# Editing a minibinder against a bacterial cell wall-binding protein

The target is a cell wall-binding protein from an Enterorhabdus species, or possibly one domain of that protein.

Target sequence: MQTGWLVWGGGWFYLADTYGQGIGFGDPQYGTMRTGWQFIKHAANMTDWYYFAGGGSGRMQTGWLADGNRTYYLADEAVGSSFNSIDYGTMLHGLHKIGAYDYCFYIKGTDHDLEGRFLDGEMIRDTSWLSVFQDGKHICYGRADANGRVTLIGFDEEDPDMGPRE

Starting minibinder, 76 residues: QKPLTPEQDEALNRVEIAAQQQMYEAYKALKKSGKSNTAELTVPLPGGKTYSFTFDIKKPKEQVLDLDKKVREYLQ

Folding the sequences together gives this model.
Amino acid sequence: MQTGWLVWGGGWFYLADTYGQGIGFGDPQYGTMRTGWQFIKHAANMTDWYYFAGGGSGRMQTGWLADGNRTYYLADEAVGSSFNSIDYGTMLHGLHKIGAYDYCFYIKGTDHDLEGRFLDGEMIRDTSWLSVFQDGKHICYGRADANGRVTLIGFDEEDPDMGPRE
Amino acid sequence: QKPLTPEQDEALNRVEIAAQQQMYEAYKALKKSGKSNTAELTVPLPGGKTYSFTFDIKKPKEQVLDLDKKVREYLQ
């Protein structure tokens, strides 16, 4: 019986296992193909969200993801992740350049004024003042337009030499 | 608050980029001098107009939010 990660038809699939989700041999979910949002341990200290297509598919999604009125990004080549990289398909957080523009994906618990407006990993948009994070560190402030495109605002109270990005 | 058209949103973005550059330069100059916490700034608006405001380095968030509100009102 296949469990864990598998490649088929140029895509990734995940069958519930003990390492990734704590689902053991005796569990009815053991070896089942995961669909929708799934929280999966993919390394010793790394557990992240993935999204798998519904409708009997189970194919891991990458790139832009619309889920209702909320927008997410799942790591792919456009953000420097490759098909066999450990972070491939994981939900982004913080500041990322995607194509010509910068975007910020909300980090739950990091912005009092945004808490309740955005879910964890959701693209911040239509927001005149947001805290901008990169690699888990607050680096500056920003403004997100209606499409989520971010303009950096260079004021950091703790680092006055941080300026607007070009 | 009324949604902006795509054209209005792009215009707002241009104004705010110009404003943040001036505020950042003012912030650096005021911090270096130590003589004042405020500067008078002027940003261009669409249609050849300008918007002038007092920038206070002790309240950068409030200044950015107020600017955003004023420019949105102008565009609509």
């Amino acid at each position: 019986m296949q469990t864990g990660w598998l490649v088929w038809g140029g895509g990734w699939f995940y069958l519930a296992d003990t390492y990734g989700q704590g689902i053991g041999f005796g569990d009815p979910q053991y070896g089942t193909m995961r669909t929708g949002w799934q929280f999966i341990k993919h390394a010793a200290n790394m557990t992240d969200w993935y999204y798998f297509a519904g409708g009997g598919s189970g194919r891991m999604q990458t790139g832009w993801l619309a889920d209702g009125n909320r927008t997410y990004y799942l790591a792919d080549e456009a953000v420097g992740s490759s098909f066999n990289s450990i972070d491939y398909g994981t939900m982004l957080h913080g500041l990322h350049k995607i194509g010509a523009y910068d975007y910020c994906f909300y980090i739950k618990g990091t912005d009092h004024d945004l808490e309740g407006r955005f879910l964890d990993g959701e693209m911040i948009r239509d927001t005149s003042w947001l805290s901008v994070f990169q690699d888990g560190k607050h680096i500056c402030y920003g403004r997100a337009d209606a499409n989520g495109r971010v303009t950096l605002i260079g004021f950091d109270e703790e680092d006055p030499d941080m300026g607007p990005r070009e | 608050q009324k949604p902006l058209t795509p054209e209005q949103d792009e215009a707002l973005n241009r104004v705010e980029i110009a404003a943040q550059q001036q505020m950042y330069e003012a912030y650096k100059a005021l911090k270096k001098s130590g003589k004042s916490n405020t500067a008078e700034l002027t940003v261009p608006l669409p249609g050849g107009k300008t918007y002038s405001f007092t920038f206070d380095i002790k309240k950068p968030k409030e200044q950015v939010l107020d600017l955003d509100k004023k420019v949105r009102e102008y565009l609509q």

The target site spans strands carrying Arg143, Thr151 and Ile153, and loops carrying Ser128, Trp129, Phe155 and several acidic residues. Every structure and binding effect here is computed, not measured. Each variant is made from, and compared with, the best design so far, called the reference.

## Along the binder's helices

Problem: What do Y24M and Y27W do together in helix 1?

Solution: The predicted effect is neutral, and the start remains the reference. Neither design can be placed reliably on the target, so there are no contacts to interpret.

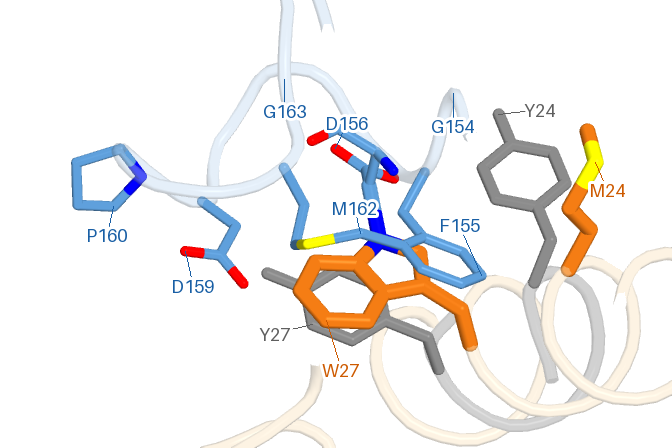
Y24M and Y27W near target Phe155 and Asp156, with old side chains gray, new ones orange and target residues blue. In every panel, a dashed line is a polar contact in that particular model; the text follows the consensus of the predictions, so the two can differ.

Problem: Does D9E, a longer acid in helix 1, matter?

Solution: The calculation is indifferent, and the edit is dropped. The charge is conserved, and the binder's placement stays uncertain.

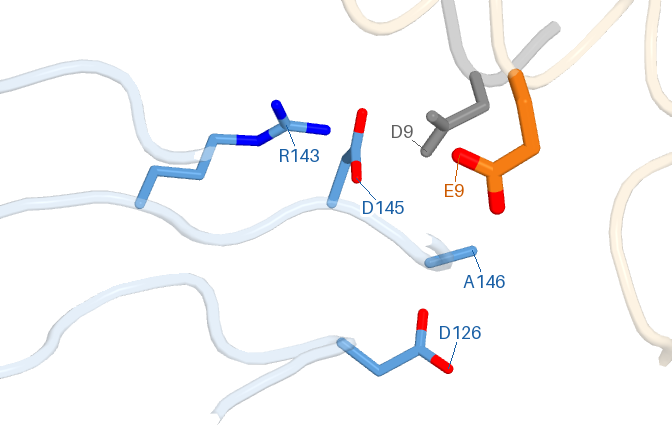
D9E with target Asp126 and Ala146.

Problem: How does K61Y fare in helix 2?

Solution: It is disfavored by the calculation. An aromatic ring replaces a positive charge, but without a trustworthy pose for either design, contacts cannot explain why this hurts.

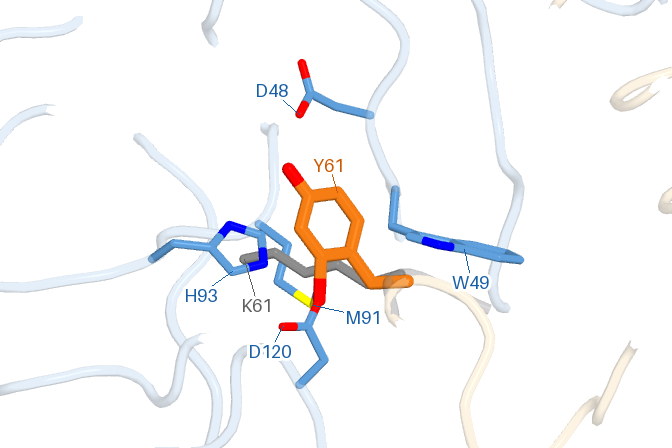
K61Y with target Trp49 and His93, the old binder laid onto the new pose.

Problem: What comes of D68N, which neutralizes an acid in helix 2?

Solution: The predicted effect is positive, and this variant becomes the reference. A credible pose emerges, with binder Asn68 resting against target Ser128 and hydrogen bonding to it. That does not establish a need for the amide, since aspartate can also accept a hydrogen bond.

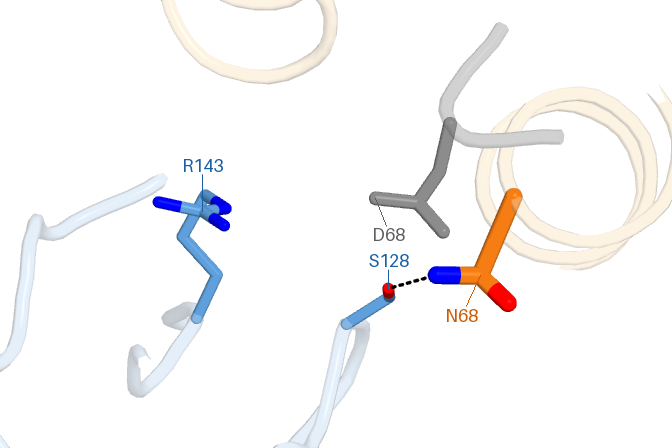
D68N with target Ser128 and Arg143.

## Around the target's strands and acidic loops

Problem: What happens with K31H in helix 1 plus K58L in a loop?

Solution: The pair is disfavored. Binder Lys31 and Lys58 only graze target Pro160 and Glu157, respectively, yet replacing them leaves the pose uncertain. Losing positive charge near an acidic loop may contribute, though neither edit is isolated.

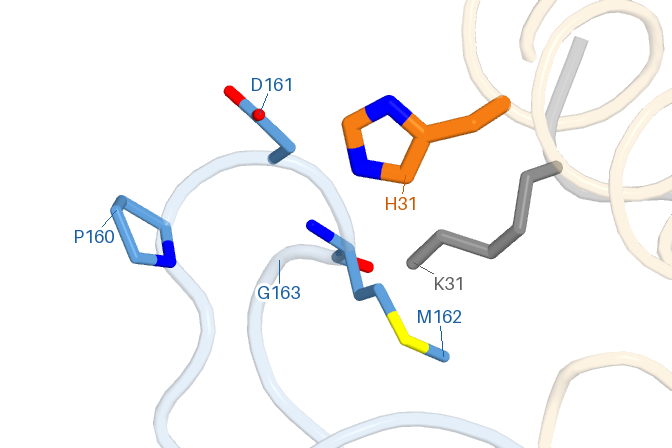
K31H with target Pro160 and Asp161.

Problem: How about Q20R in helix 1 with K61Y in helix 2?

Solution: The predicted effect is strongly negative. In the reference, binder Gln20 hydrogen bonds to the backbone of target Leu152 and lies against Ile153, while binder Lys61 forms a salt bridge with target Asp113 and leans on Trp129. The variant has no dependable pose, and the blame cannot be divided.

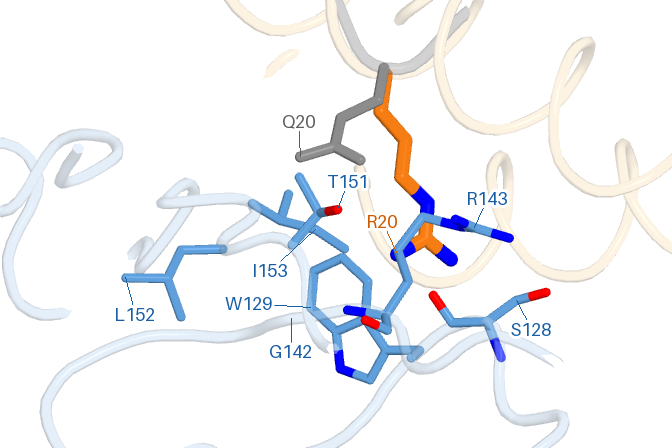
Q20R with target Arg143, Leu152 and Ile153, the variant laid onto the earlier pose.

Problem: What does Q20M do on its own?

Solution: The calculation strongly favors it, making it the reference. Binder Met20 gives up glutamine's hydrogen bond but nestles against target Arg143 as well as Ile153. A flexible, nonpolar chain probably suits the isoleucine and the arginine's hydrocarbon stem. Binder Ile17 and Tyr24 gain packing against target Thr151 and Ile153, while binder Met23 and Asn68 lose theirs against target Phe155 and Ser128.

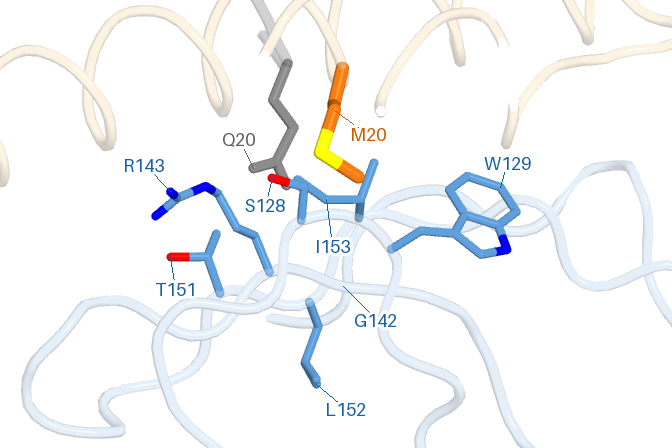
Q20M with target Arg143, Leu152 and Ile153.

Problem: Does shortening a helix 1 acid with E16D change anything?

Solution: Yes, it is heavily disfavored. Binder Glu16 hydrogen bonds to target Ser128 and lies along Arg143, forming a salt bridge. With aspartate, the placement becomes unreliable, suggesting that the charge needs glutamate's reach.

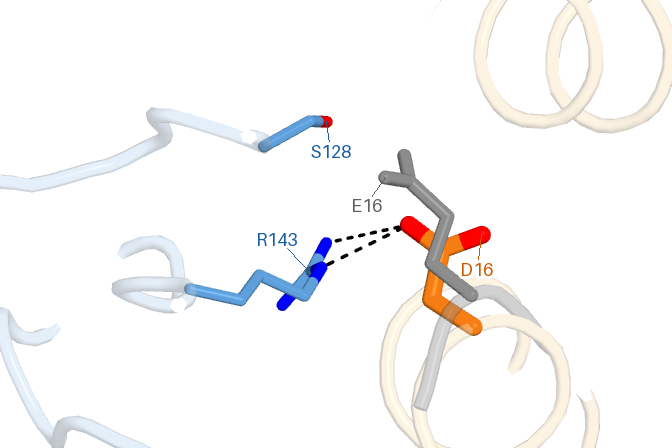
E16D with target Ser128 and Arg143.

Problem: What follows from E62K, a charge reversal in helix 2?

Solution: The prediction hardly moves, and the reference stays. Neither side chain holds a lasting contact with the target, which may explain the tolerance, although binder Pro60 gains packing against target Met162.

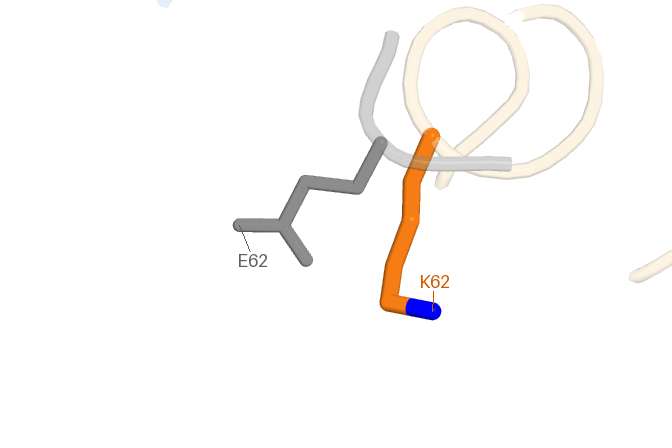
E62K, with no target residue close enough to draw.

Problem: How does K28R, which keeps the charge in helix 1, compare?

Solution: Its predicted effect is large and negative. Binder Lys28 sits against target Asp161, whereas arginine only brushes Pro160 and Asp161. Binder Tyr24 also loses its packing against target Ile153. Arginine's broader tip may fit poorly here.

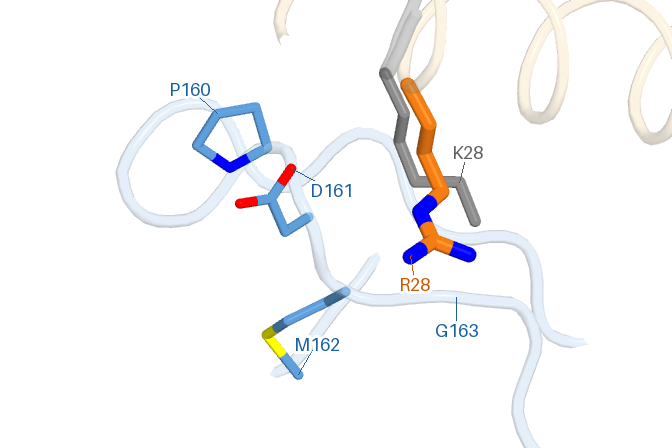
K28R with target Pro160 and Asp161.

Problem: What do Q21R and M23Y bring to helix 1?

Solution: Together they are strongly disfavored. Binder Gln21 skims target Ile153, and arginine likewise only skims Thr151 and Ile153. Binder Met23 lightly touches target Phe155, while tyrosine finds no stable partner. These small changes do not explain so large a penalty.

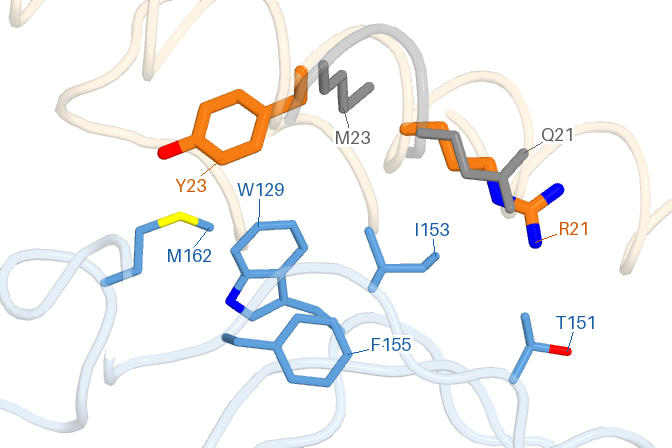
Q21R and M23Y with target Thr151, Ile153 and Phe155.

Problem: What if D9W in helix 1 accompanies V64S in helix 2?

Solution: The calculation sharply disfavors the pair. Binder Asp9 contacts target Ala146, close to the like-charged Asp126, and binder Val64 rests on target Ser128 and Trp129. The variant has no well-defined pose. Tryptophan's bulk or the loss of valine's nonpolar surface could be responsible.

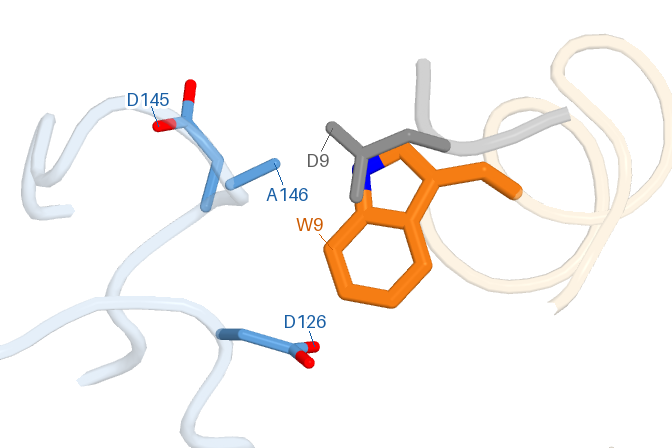
D9W with target Asp126, Asp145 and Ala146.

## Around target Phe155 and Trp129

Problem: How does Y27F in helix 1 fare alongside N68D in helix 2?

Solution: The combination is favored and becomes the reference. Lacking the hydroxyl, binder Phe27 keeps tyrosine's contact with target Phe155 and adds Glu158. The restored binder Asp68 retains the hydrogen bond to target Ser128 and also packs against it. The gain comes despite binder Arg72 approaching the like-charged target Arg143, and neither edit can claim it alone.

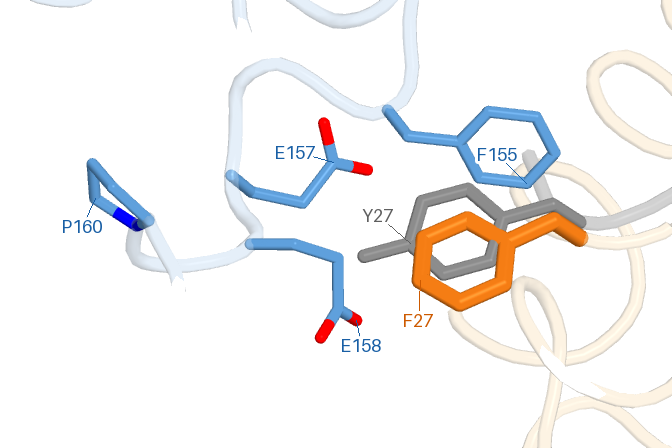
Y27F with target Phe155 and Glu158.

Problem: What does Y24M do alone in helix 1?

Solution: It has a strongly negative predicted effect. Methionine still covers target Ile153, Gly154 and Phe155, but lacks tyrosine's hydrogen bond to Asp156. The pose shifts, and despite new packing elsewhere, binder Glu16 and Asp68 lose their hydrogen bonds to target Ser128. Tyrosine may hold the binder in register, a role the unsettled starting design perhaps could not reveal.

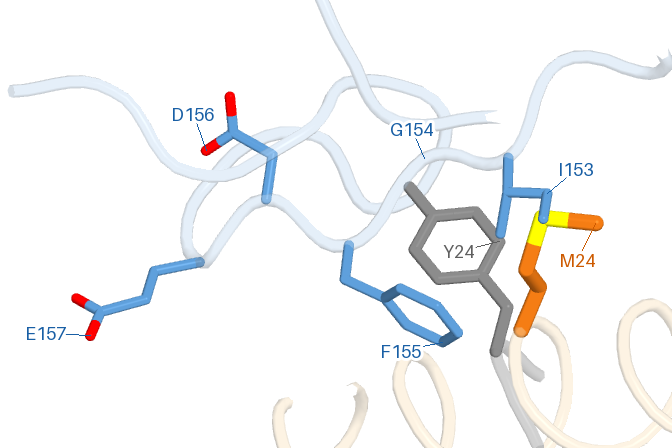
Y24M with target Ile153, Phe155 and Asp156.

Problem: How does the nonpolar edit K61I fare in helix 2?

Solution: It is heavily disfavored. Isoleucine keeps contact with target Trp129 and reaches Arg165, but forfeits the salt bridge to Asp113. The binder shifts, its Lys31 pairing with target Asp161 and its Tyr24 leaving target Phe155. Packing alone seems insufficient here.

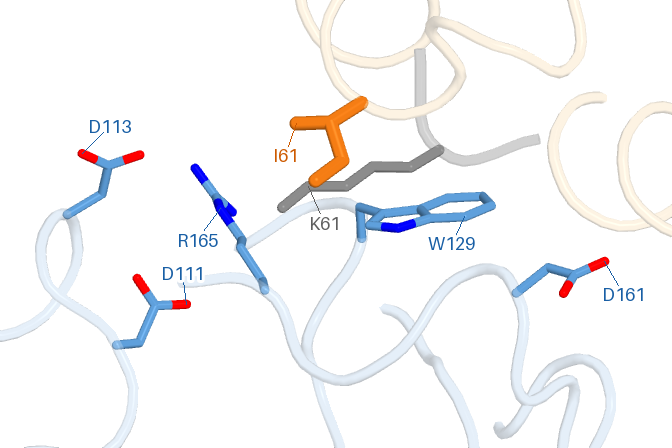
K61I with target Asp113, Trp129 and Arg165.

Problem: And what does K61E do at the same position?

Solution: The predicted effect is negative. Glutamate still lies against target Trp129 but puts a like charge beside Asp113, and binder Met20 loses contact with target Arg143. The lost salt bridge probably matters, though charge alone does not explain why isoleucine fares worse.

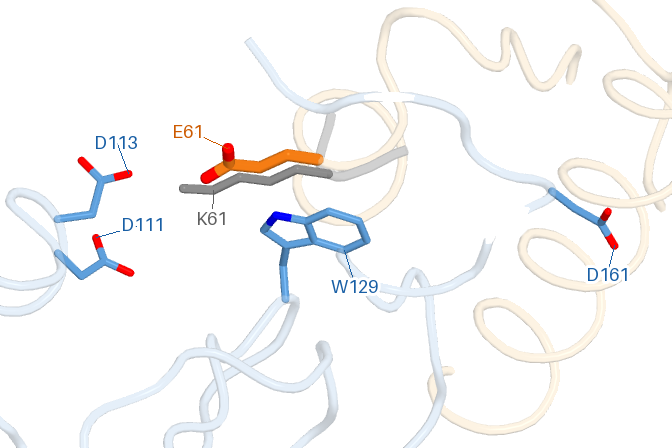
K61E with target Asp113 and Trp129.

## The whole interface

The best design carries Q20M and Y27F, with position 68 back to aspartate. The calculation strongly favors it over the start, and its interface is predicted with confidence.

Final sequence: QKPLTPEQDEALNRVEIAAMQQMYEAFKALKKSGKSNTAELTVPLPGGKTYSFTFDIKKPKEQVLDLDKKVREYLQ

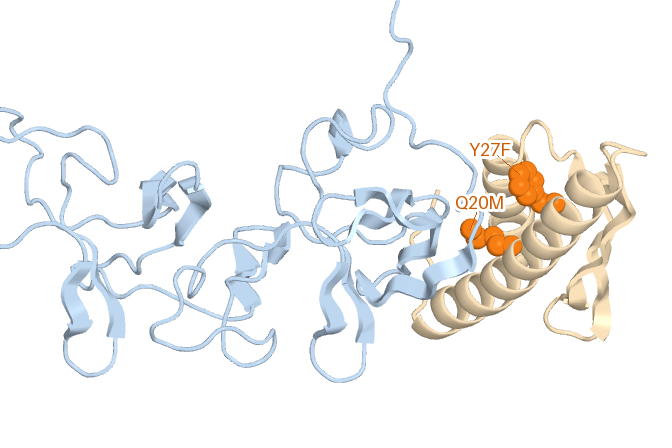
The final complex, with the target pale blue, the binder pale orange and side chains differing from the start as orange spheres.

On binder helix 1, the predictions favor nonpolar methionine at 20, against target Arg143 and Ile153. They favor a long acid at 16, reaching target Ser128 and Arg143, and tyrosine at 24, combining packing with a hydrogen bond to target Asp156. Phenylalanine at 27 fits beside target Phe155, though its benefit is seen only in a paired edit.

On helix 2, they favor lysine at 61, pairing with target Asp113 while lying against Trp129. Binder Pro60 and Val64 add nonpolar packing on that tryptophan, and either aspartate or asparagine at 68 can hydrogen bond to target Ser128.

The predictions argue against shortening binder Glu16, swapping Tyr24 for methionine, putting arginine at 28 or removing the positive charge at 61. Even an edit that conserves charge can be costly when it changes reach or shape.